Editing a nanobody against nucleoside 2-deoxyribosyltransferase

The target is nucleoside 2-deoxyribosyltransferase, an enzyme that transfers deoxyribose between nucleobases. The site lies on helices and adjoining loops toward its C-terminal end.

Target sequence: MMKFYIAGPVSGQPNHNAEAFKSVADQITDSGNAALYTSLLPKGMSEPEYMKFAHAMLEVCDVVVLLPRWSMSEGATAEFHWAVKLGKKIVRQEHLPLIFRHWHKRDILLQEATQEVLGMVSGSRLNRQTSSVSHTNV

Starting nanobody sequence: DVQLVESGGGLVQPGGSLRLSCAASESIFSKGAMAWYRQGPGEQRELVAVIFRRGSTDYADSVKGRFTISRDNAKNMVYLLMSNLRPEDTAVYYCNRLFYTPWGQGTQVTVSS

Co-folded model of the target and the binder:
Amino acid sequence: MMKFYIAGPVSGQPNHNAEAFKSVADQITDSGNAALYTSLLPKGMSEPEYMKFAHAMLEVCDVVVLLPRWSMSEGATAEFHWAVKLGKKIVRQEHLPLIFRHWHKRDILLQEATQEVLGMVSGSRLNRQTSSVSHTNV
Amino acid sequence: DVQLVESGGGLVQPGGSLRLSCAASESIFSKGAMAWYRQGPGEQRELVAVIFRRGSTDYADSVKGRFTISRDNAKNMVYLLMSNLRPEDTAVYYCNRLFYTPWGQGTQVTVSS
């Protein structure tokens, strides 16, 4: 069993994008894996408390799953960059059907999917020129 | 810019053979594992075979023992040798680098008596 953290836009979405998160979460749980996302948390906590739980979920997850338009969300973009720093496998939701159908090769498929995501982000000159340089070079 | 071209499809009788070819640009071919997918009528595109950069392969259970994927690194070509074809192998076949978008037009394989 692996743990998948779902990252995507929430603010400004109809019903906080709950249908998009649930759809991906159902795919993950139907494959025998655990889905982690912040709308699993009880309502009524403060913003710093939700962020602390979200950071914990991201740290313990094996894979980050990116929803559509994640790059237009400040929260999901921050989580993406942190996932890169933590060395997590990072996939788009469209990658999941193939990965789950061929689960016996998941390590290689997750690695290839991660390379596709990282290549797309770093390969765009417009994205690179407009992206914040938040990572520190050693 | 056309970066993926599939060819070699056609009409074939059950039990027959076909060899599919895929020409890919070097930028696609050299950066990852290459794969063949297929999409039957009303179905999702599914992975059929993978060949990794170092030459190891993996196959869908439905084609194992009947299909062989190979690559020619010098020519940036990927092939799918299909043997003992069955009507359920009827589909449009696509090649691509694993998880890469966009797609080529594919090549139709029809297995019919």

All structures and outcomes here come from a computational model of the complex, and none is measured in an assay.

At the start, binder F99 in CDR3 lies against a largely hydrophobic helical patch around target L98, I99 and L109. Binder R97 pairs with target E116, while F52 and D58 in CDR2 meet target I108 and K105, respectively. Each round edits the baseline, the best nanobody so far, and only edits that improve on it are carried forward.

Round 1 tests G32H in CDR1, where the glycine only grazes target E112. Predicted binding is reduced. The model cannot place this variant reliably, so no contacts are available to explain the loss.

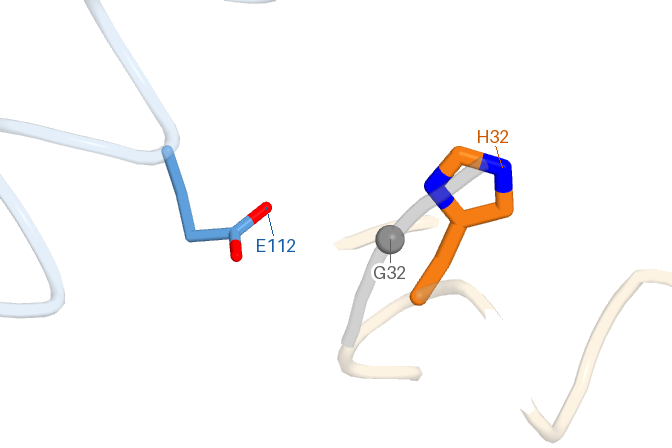
G32H beside target E112, with the old side chain in gray, the new one in orange and target residues in blue. The close-ups each come from a single predicted structure, whose polar contacts are dashed; the discussion ignores those that don't recur across predictions.

Round 2 makes R97K, replacing the CDR3 arginine that forms a salt bridge with target E116. Predicted binding is essentially unchanged, and R97 stays. Lysine forms the same bridge, which suggests that either long, positive side chain serves here.

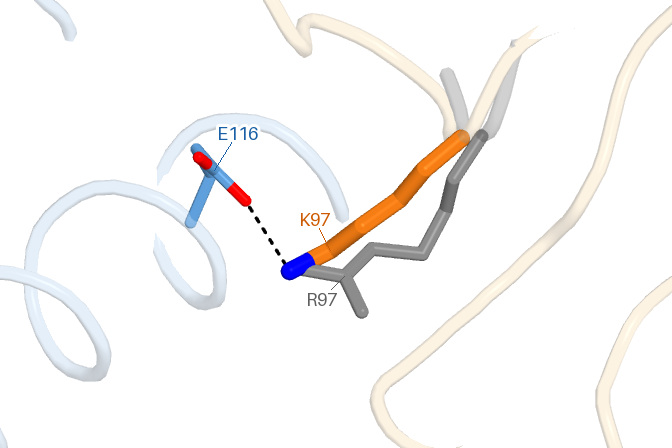
R97K with target E116.

In round 3, G32D puts an acid in place of the glycine at the edge of target E112. The variant is less likely to bind, by the model. Repulsion between the carboxylates is plausible, but the predicted complex is too uncertain to show it.

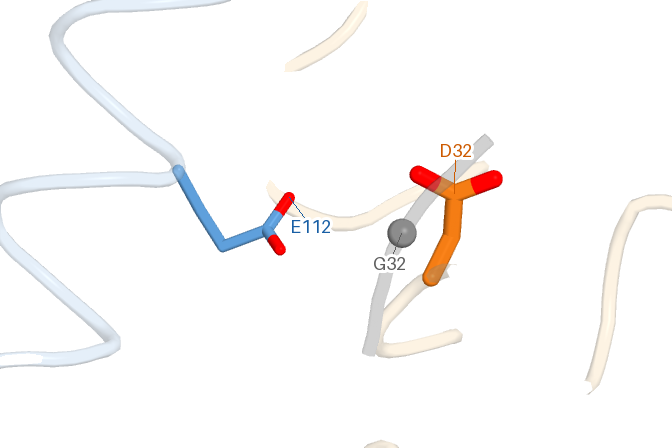
G32D near target E112.

Round 4 tries L98I+F99W in CDR3. Binder L98 rests against target L109 and E112, and F99 against target H95, L98, I99, L109, E112, A113 and E116. The pair reduces predicted binding, and no dependable pose emerges. The branching of isoleucine or the bulk of tryptophan may fit the patch poorly, but their effects cannot be separated.

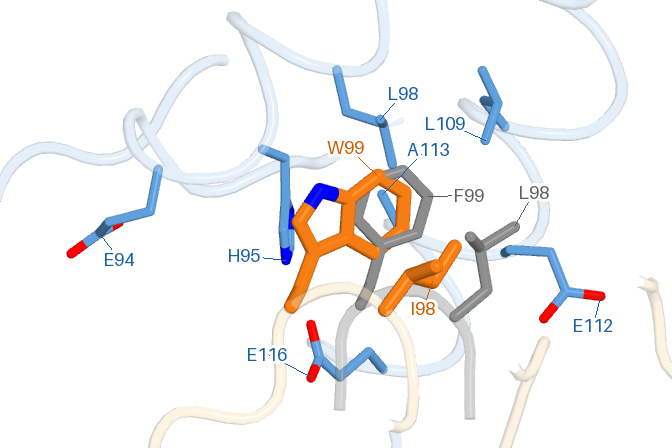
L98I+F99W among target E94, H95, L98, L109, E112, A113 and E116.

Round 5 introduces A33S at a CDR1 alanine in faint contact with target E112. Predicted binding is improved, and S33 enters the baseline. The serine hydrogen-bonds to E112 and also forms a backbone hydrogen bond with it, so the gain probably reflects a small hydroxyl donor well placed for the carboxylate. Nearby, binder S56 gains a hydrogen bond to target K105, binder F52 moves from target I108 to H102, and binder L47 leaves H102.

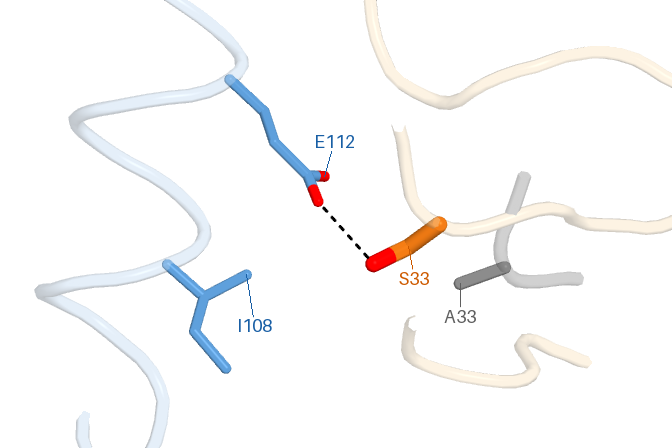
A33S with target I108 and E112.

Round 6 combines G32D+F52Y. The glycine skims target E112, while the F52 ring lies against target H102, K105 and L109. By the model, binding becomes less likely. The nanobody shifts, Y52 meets target I108, and D32 finds no stable partner. Binder D58 trades a hydrogen bond to target H102 for a salt bridge with K105, while the S33 backbone bond and the S56 hydrogen bond disappear. G32D is already unfavorable alone, so the tyrosine's share is unclear.

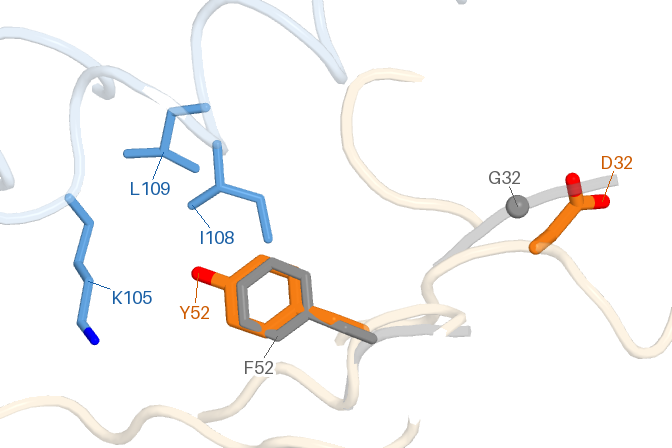
G32D+F52Y with target K105, I108 and L109, the old binder laid onto the new pose.

Round 7 tests G32N, a neutral amide in place of the glycine bordering target E112. Predicted binding is greatly reduced, and the model settles on no reliable placement. Since asparagine is uncharged, repulsion alone cannot account for the losses at this position, and their cause remains open.

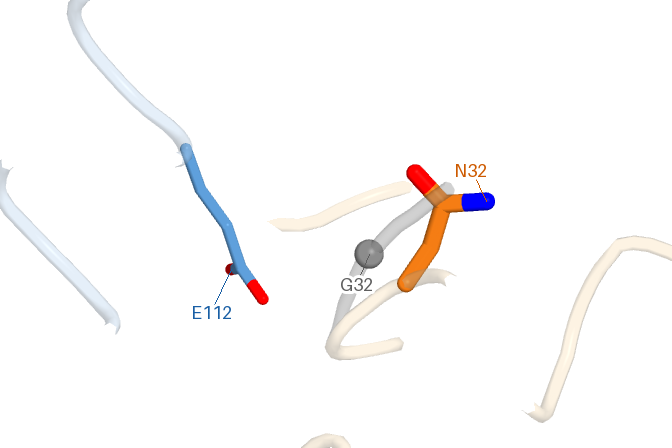
G32N near target E112, the variant laid onto the earlier design's pose.

In round 8, F99G removes the ring that spans the target patch from H95 and I99 to A113 and E116. The variant is far less likely to bind, by the model, and its pose is uncertain. The likely reason is the loss of buried hydrophobic surface, perhaps compounded by a more flexible CDR3.

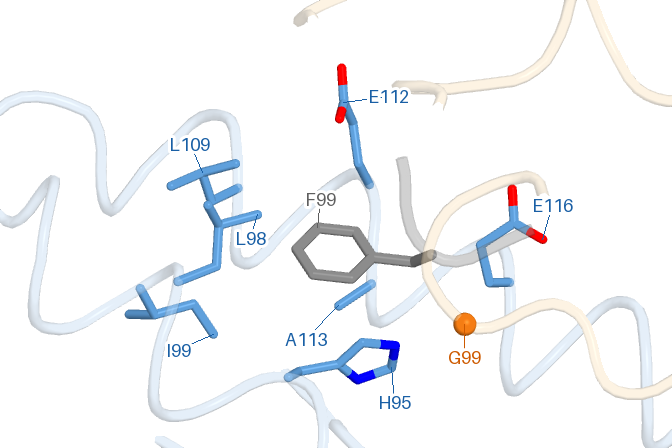
F99G with target H95, L98, I99, L109, E112, A113 and E116.

Round 9 applies K31F+S56I. Binder K31 in CDR1 brushes target E112 and Q115, and S56 in CDR2 hydrogen-bonds to target K105. The result is reduced predicted binding. Neither hydrophobic replacement holds a consistent target contact, and binder F52 slips from target H102 toward I108. Giving up a hydrogen bond without burying the new side chains may explain the loss, though neither edit is isolated.

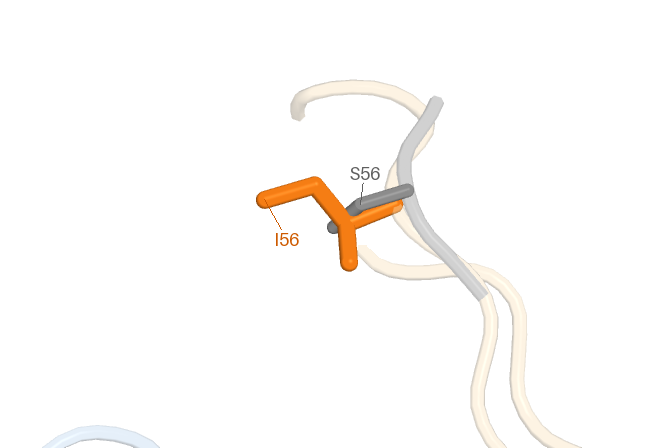
S56I, the old binder laid onto the new pose, with no target residue close enough to draw.

Round 10 makes S33N at the serine hydrogen-bonded to target E112. Predicted binding is reduced. Asparagine keeps only a marginal contact with E112, and a new hydrogen bond from binder T101 to target R92 does not make up the difference. Alanine lacks a side-chain donor and asparagine is longer, so this position appears to favor serine's particular size and geometry.

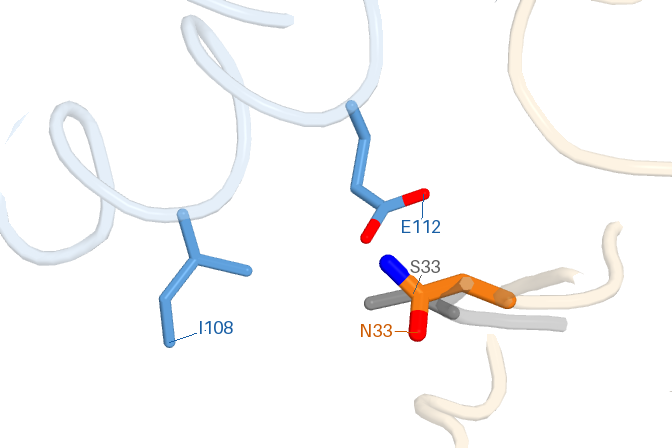
S33N with target I108 and E112.

Round 11 pairs F52Y+R97N, altering the ring against target H102, K105 and L109 and the arginine bridged to target E116. The model makes binding much less likely and offers no trustworthy complex. Asparagine cannot form a salt bridge, but the tyrosine could equally be responsible.

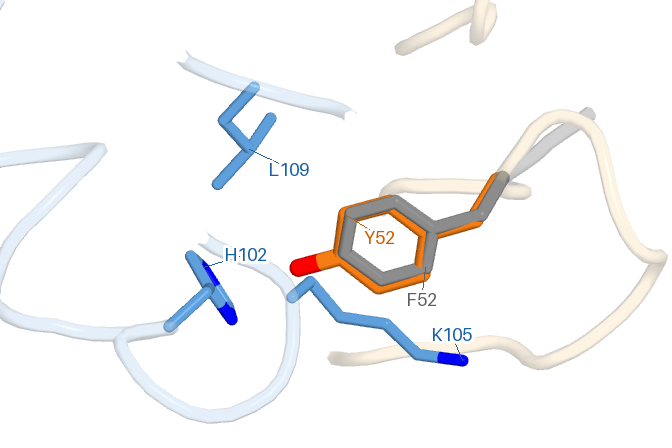
F52Y with target H102, K105 and L109, the variant laid onto the earlier design's pose.

Round 12 tests R53K+D58S in CDR2. Binder R53 lightly contacts target E112, while D58 lies against target H102 and hydrogen-bonds to it. Predicted binding is improved, and both edits are carried forward. K53 stays at the fringe of E112, and S58 keeps the hydrogen bond. The pose shifts, bringing framework Y37 against target V133 and H135 in the C-terminal tail, with a hydrogen bond to H135. This wider footprint may underlie the gain, which cannot be assigned to either edit alone.

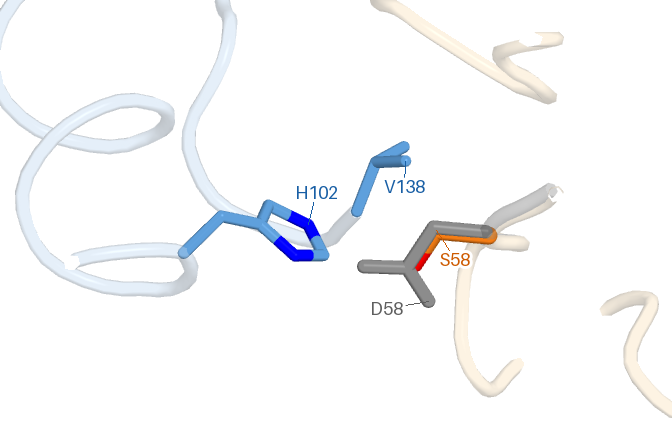
D58S with target H102 and V138, the old binder laid onto the new pose.

Round 13 takes F52Y alone, adding a hydroxyl to the ring that sits on target H102, K105 and L109. A large reduction in predicted binding follows. Tyrosine retains only K105, the nanobody moves, and binder Y37 loses its hold on the target's tail. The hydroxyl probably lacks room or a polar partner where phenylalanine fits, consistent with both earlier variants containing it.

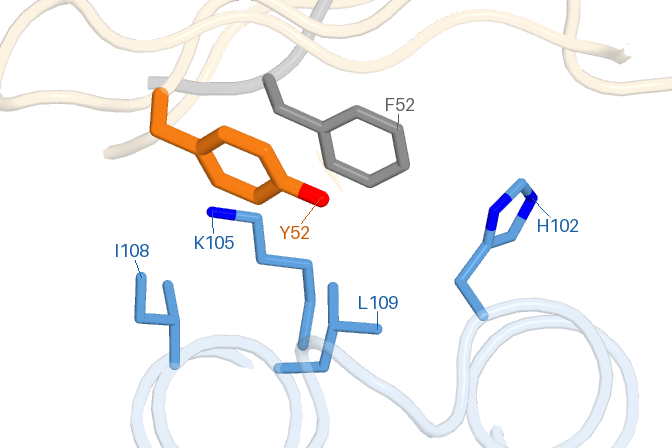
F52Y with target H102, K105, I108 and L109.

Round 14 introduces R97Y+L98Y. In this baseline, binder R97 pairs with target E116, and binder L98 touches the target's own L98. Predicted binding is sharply reduced, with no reliable arrangement of the chains. Added rings beside binder F99 may crowd CDR3, and a positive charge is removed, but neither explanation is tested separately.

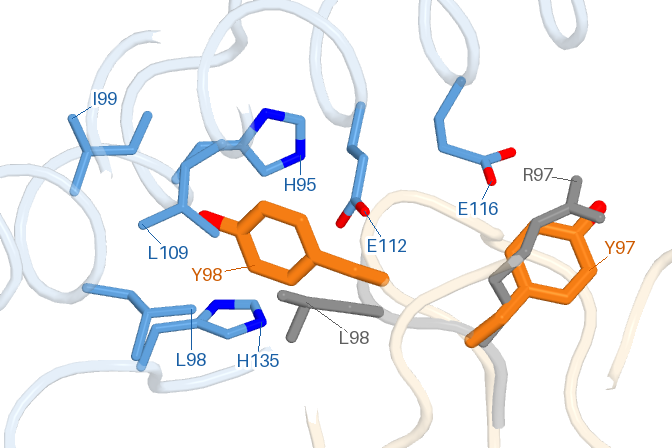
R97Y+L98Y with target H95, L98, I99, L109, E112, E116 and H135, the variant laid onto the earlier design's pose.

In round 15, R54D reverses the charge of a CDR2 residue that has no persistent target contact. The variant is more likely to bind, by the model, and becomes the baseline. D54 forms a salt bridge with target K105 and rests against I108. Placing an acid beside that lysine appears to outweigh the loss of hydrogen bonds from binder Y37 and Q44 to target H135 and S132.

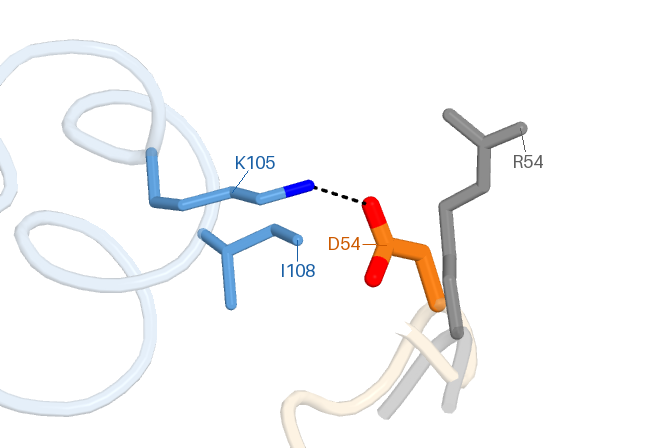
R54D with target K105 and I108.

Round 16 combines G32H+T101D. The glycine still grazes target E112, and T101 in CDR3 sits loosely by target R92, R125, R128 and T130. Predicted binding is improved, so both edits are kept. H32 now lies against E112, while D101 makes only light contact with target R92, T130, S131 and V133. Binder L47 and F99 gain contacts with target L98 and I99, respectively, although the salt bridge from binder R97 to target E116 is lost. G32H is unfavorable alone in round 1, so its effect may depend on the edits kept since, or an acid near the target's arginines may supply the gain.

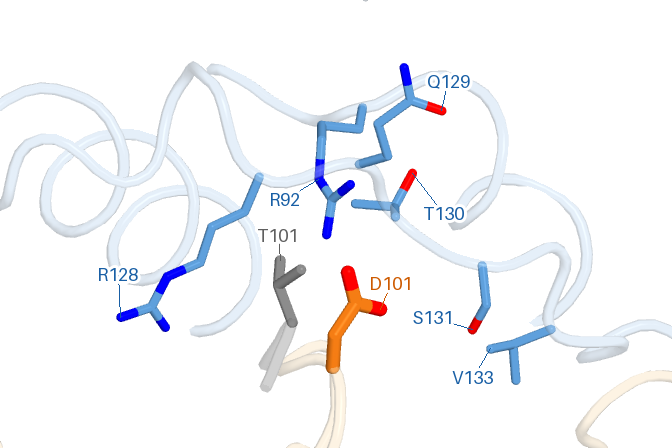
T101D with target R92, R128, Q129, T130, S131 and V133.

Round 17 makes D54R at the aspartate that pairs with target K105 and touches I108. Predicted binding is greatly reduced. Arginine finds no lasting partner, and binder H32 loses its contact with target E112. Together with round 15, this points to charge complementarity with K105 as the reason aspartate is favored.

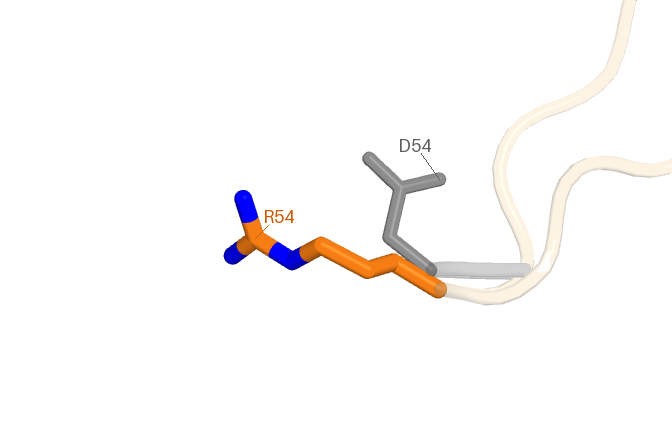
D54R, the old binder laid onto the new pose, with no target residue near enough to show.

Round 18 tests Y59L at a CDR2 tyrosine on the margin of target N137 and V138. The edit leaves predicted binding about the same, and Y59 stays. Leucine makes the same slight contacts, suggesting that the ring adds little to the interface.

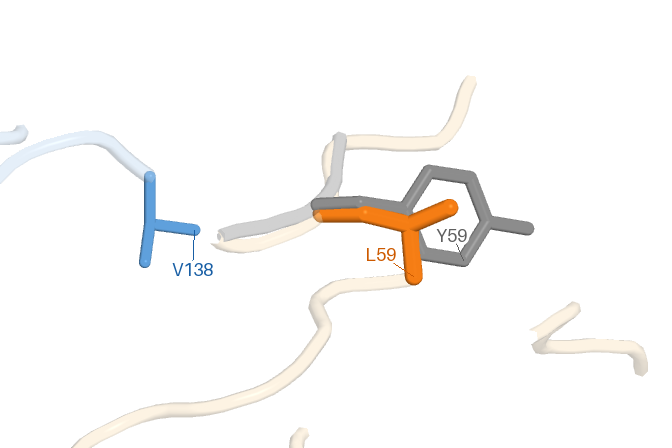
Y59L beside target V138.

The best design is the baseline from round 16, carrying G32H+A33S+R53K+R54D+D58S+T101D. Its predicted binding is greatly improved over the start, and the model is confident of its interface.

Final nanobody sequence: DVQLVESGGGLVQPGGSLRLSCAASESIFSKHSMAWYRQGPGEQRELVAVIFKDGSTSYADSVKGRFTISRDNAKNMVYLLMSNLRPEDTAVYYCNRLFYDPWGQGTQVTVSS

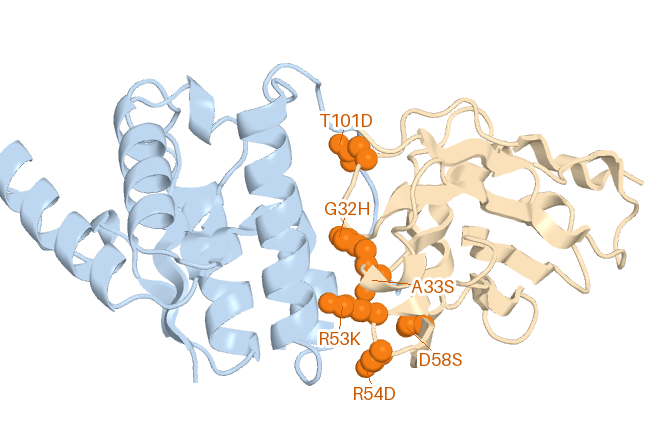
The whole final complex, with the target in pale blue, the binder in pale orange and side chains that differ from the start as orange spheres.

The predictions favor a binder anchored by two phenylalanines: F99 on the helical patch around target L98, I99, L109 and A113, and F52 against target H102, K105 and L109. Around these they favor short polar side chains matched to the target's charges, with S33 hydrogen-bonding to target E112, and D54, supported by S56, engaging target K105. Framework Y37, Q44, R45 and L47 extend the interface along the target's tail, including backbone hydrogen bonds to target S134. Binder K53 with S58, and H32 with D101, are supported only as pairs. Binder position 97 accepts arginine or lysine, though its salt bridge is absent from the final design, and position 59 accepts tyrosine or leucine.

In the binder, the predictions disfavor glycine at 99, tyrosine at 52, arginine at 54, asparagine at 33, and aspartate or asparagine at 32. Larger aromatics at 97 to 99 and hydrophobic replacements at 31 and 56 also look best avoided, although that evidence comes only from combined edits.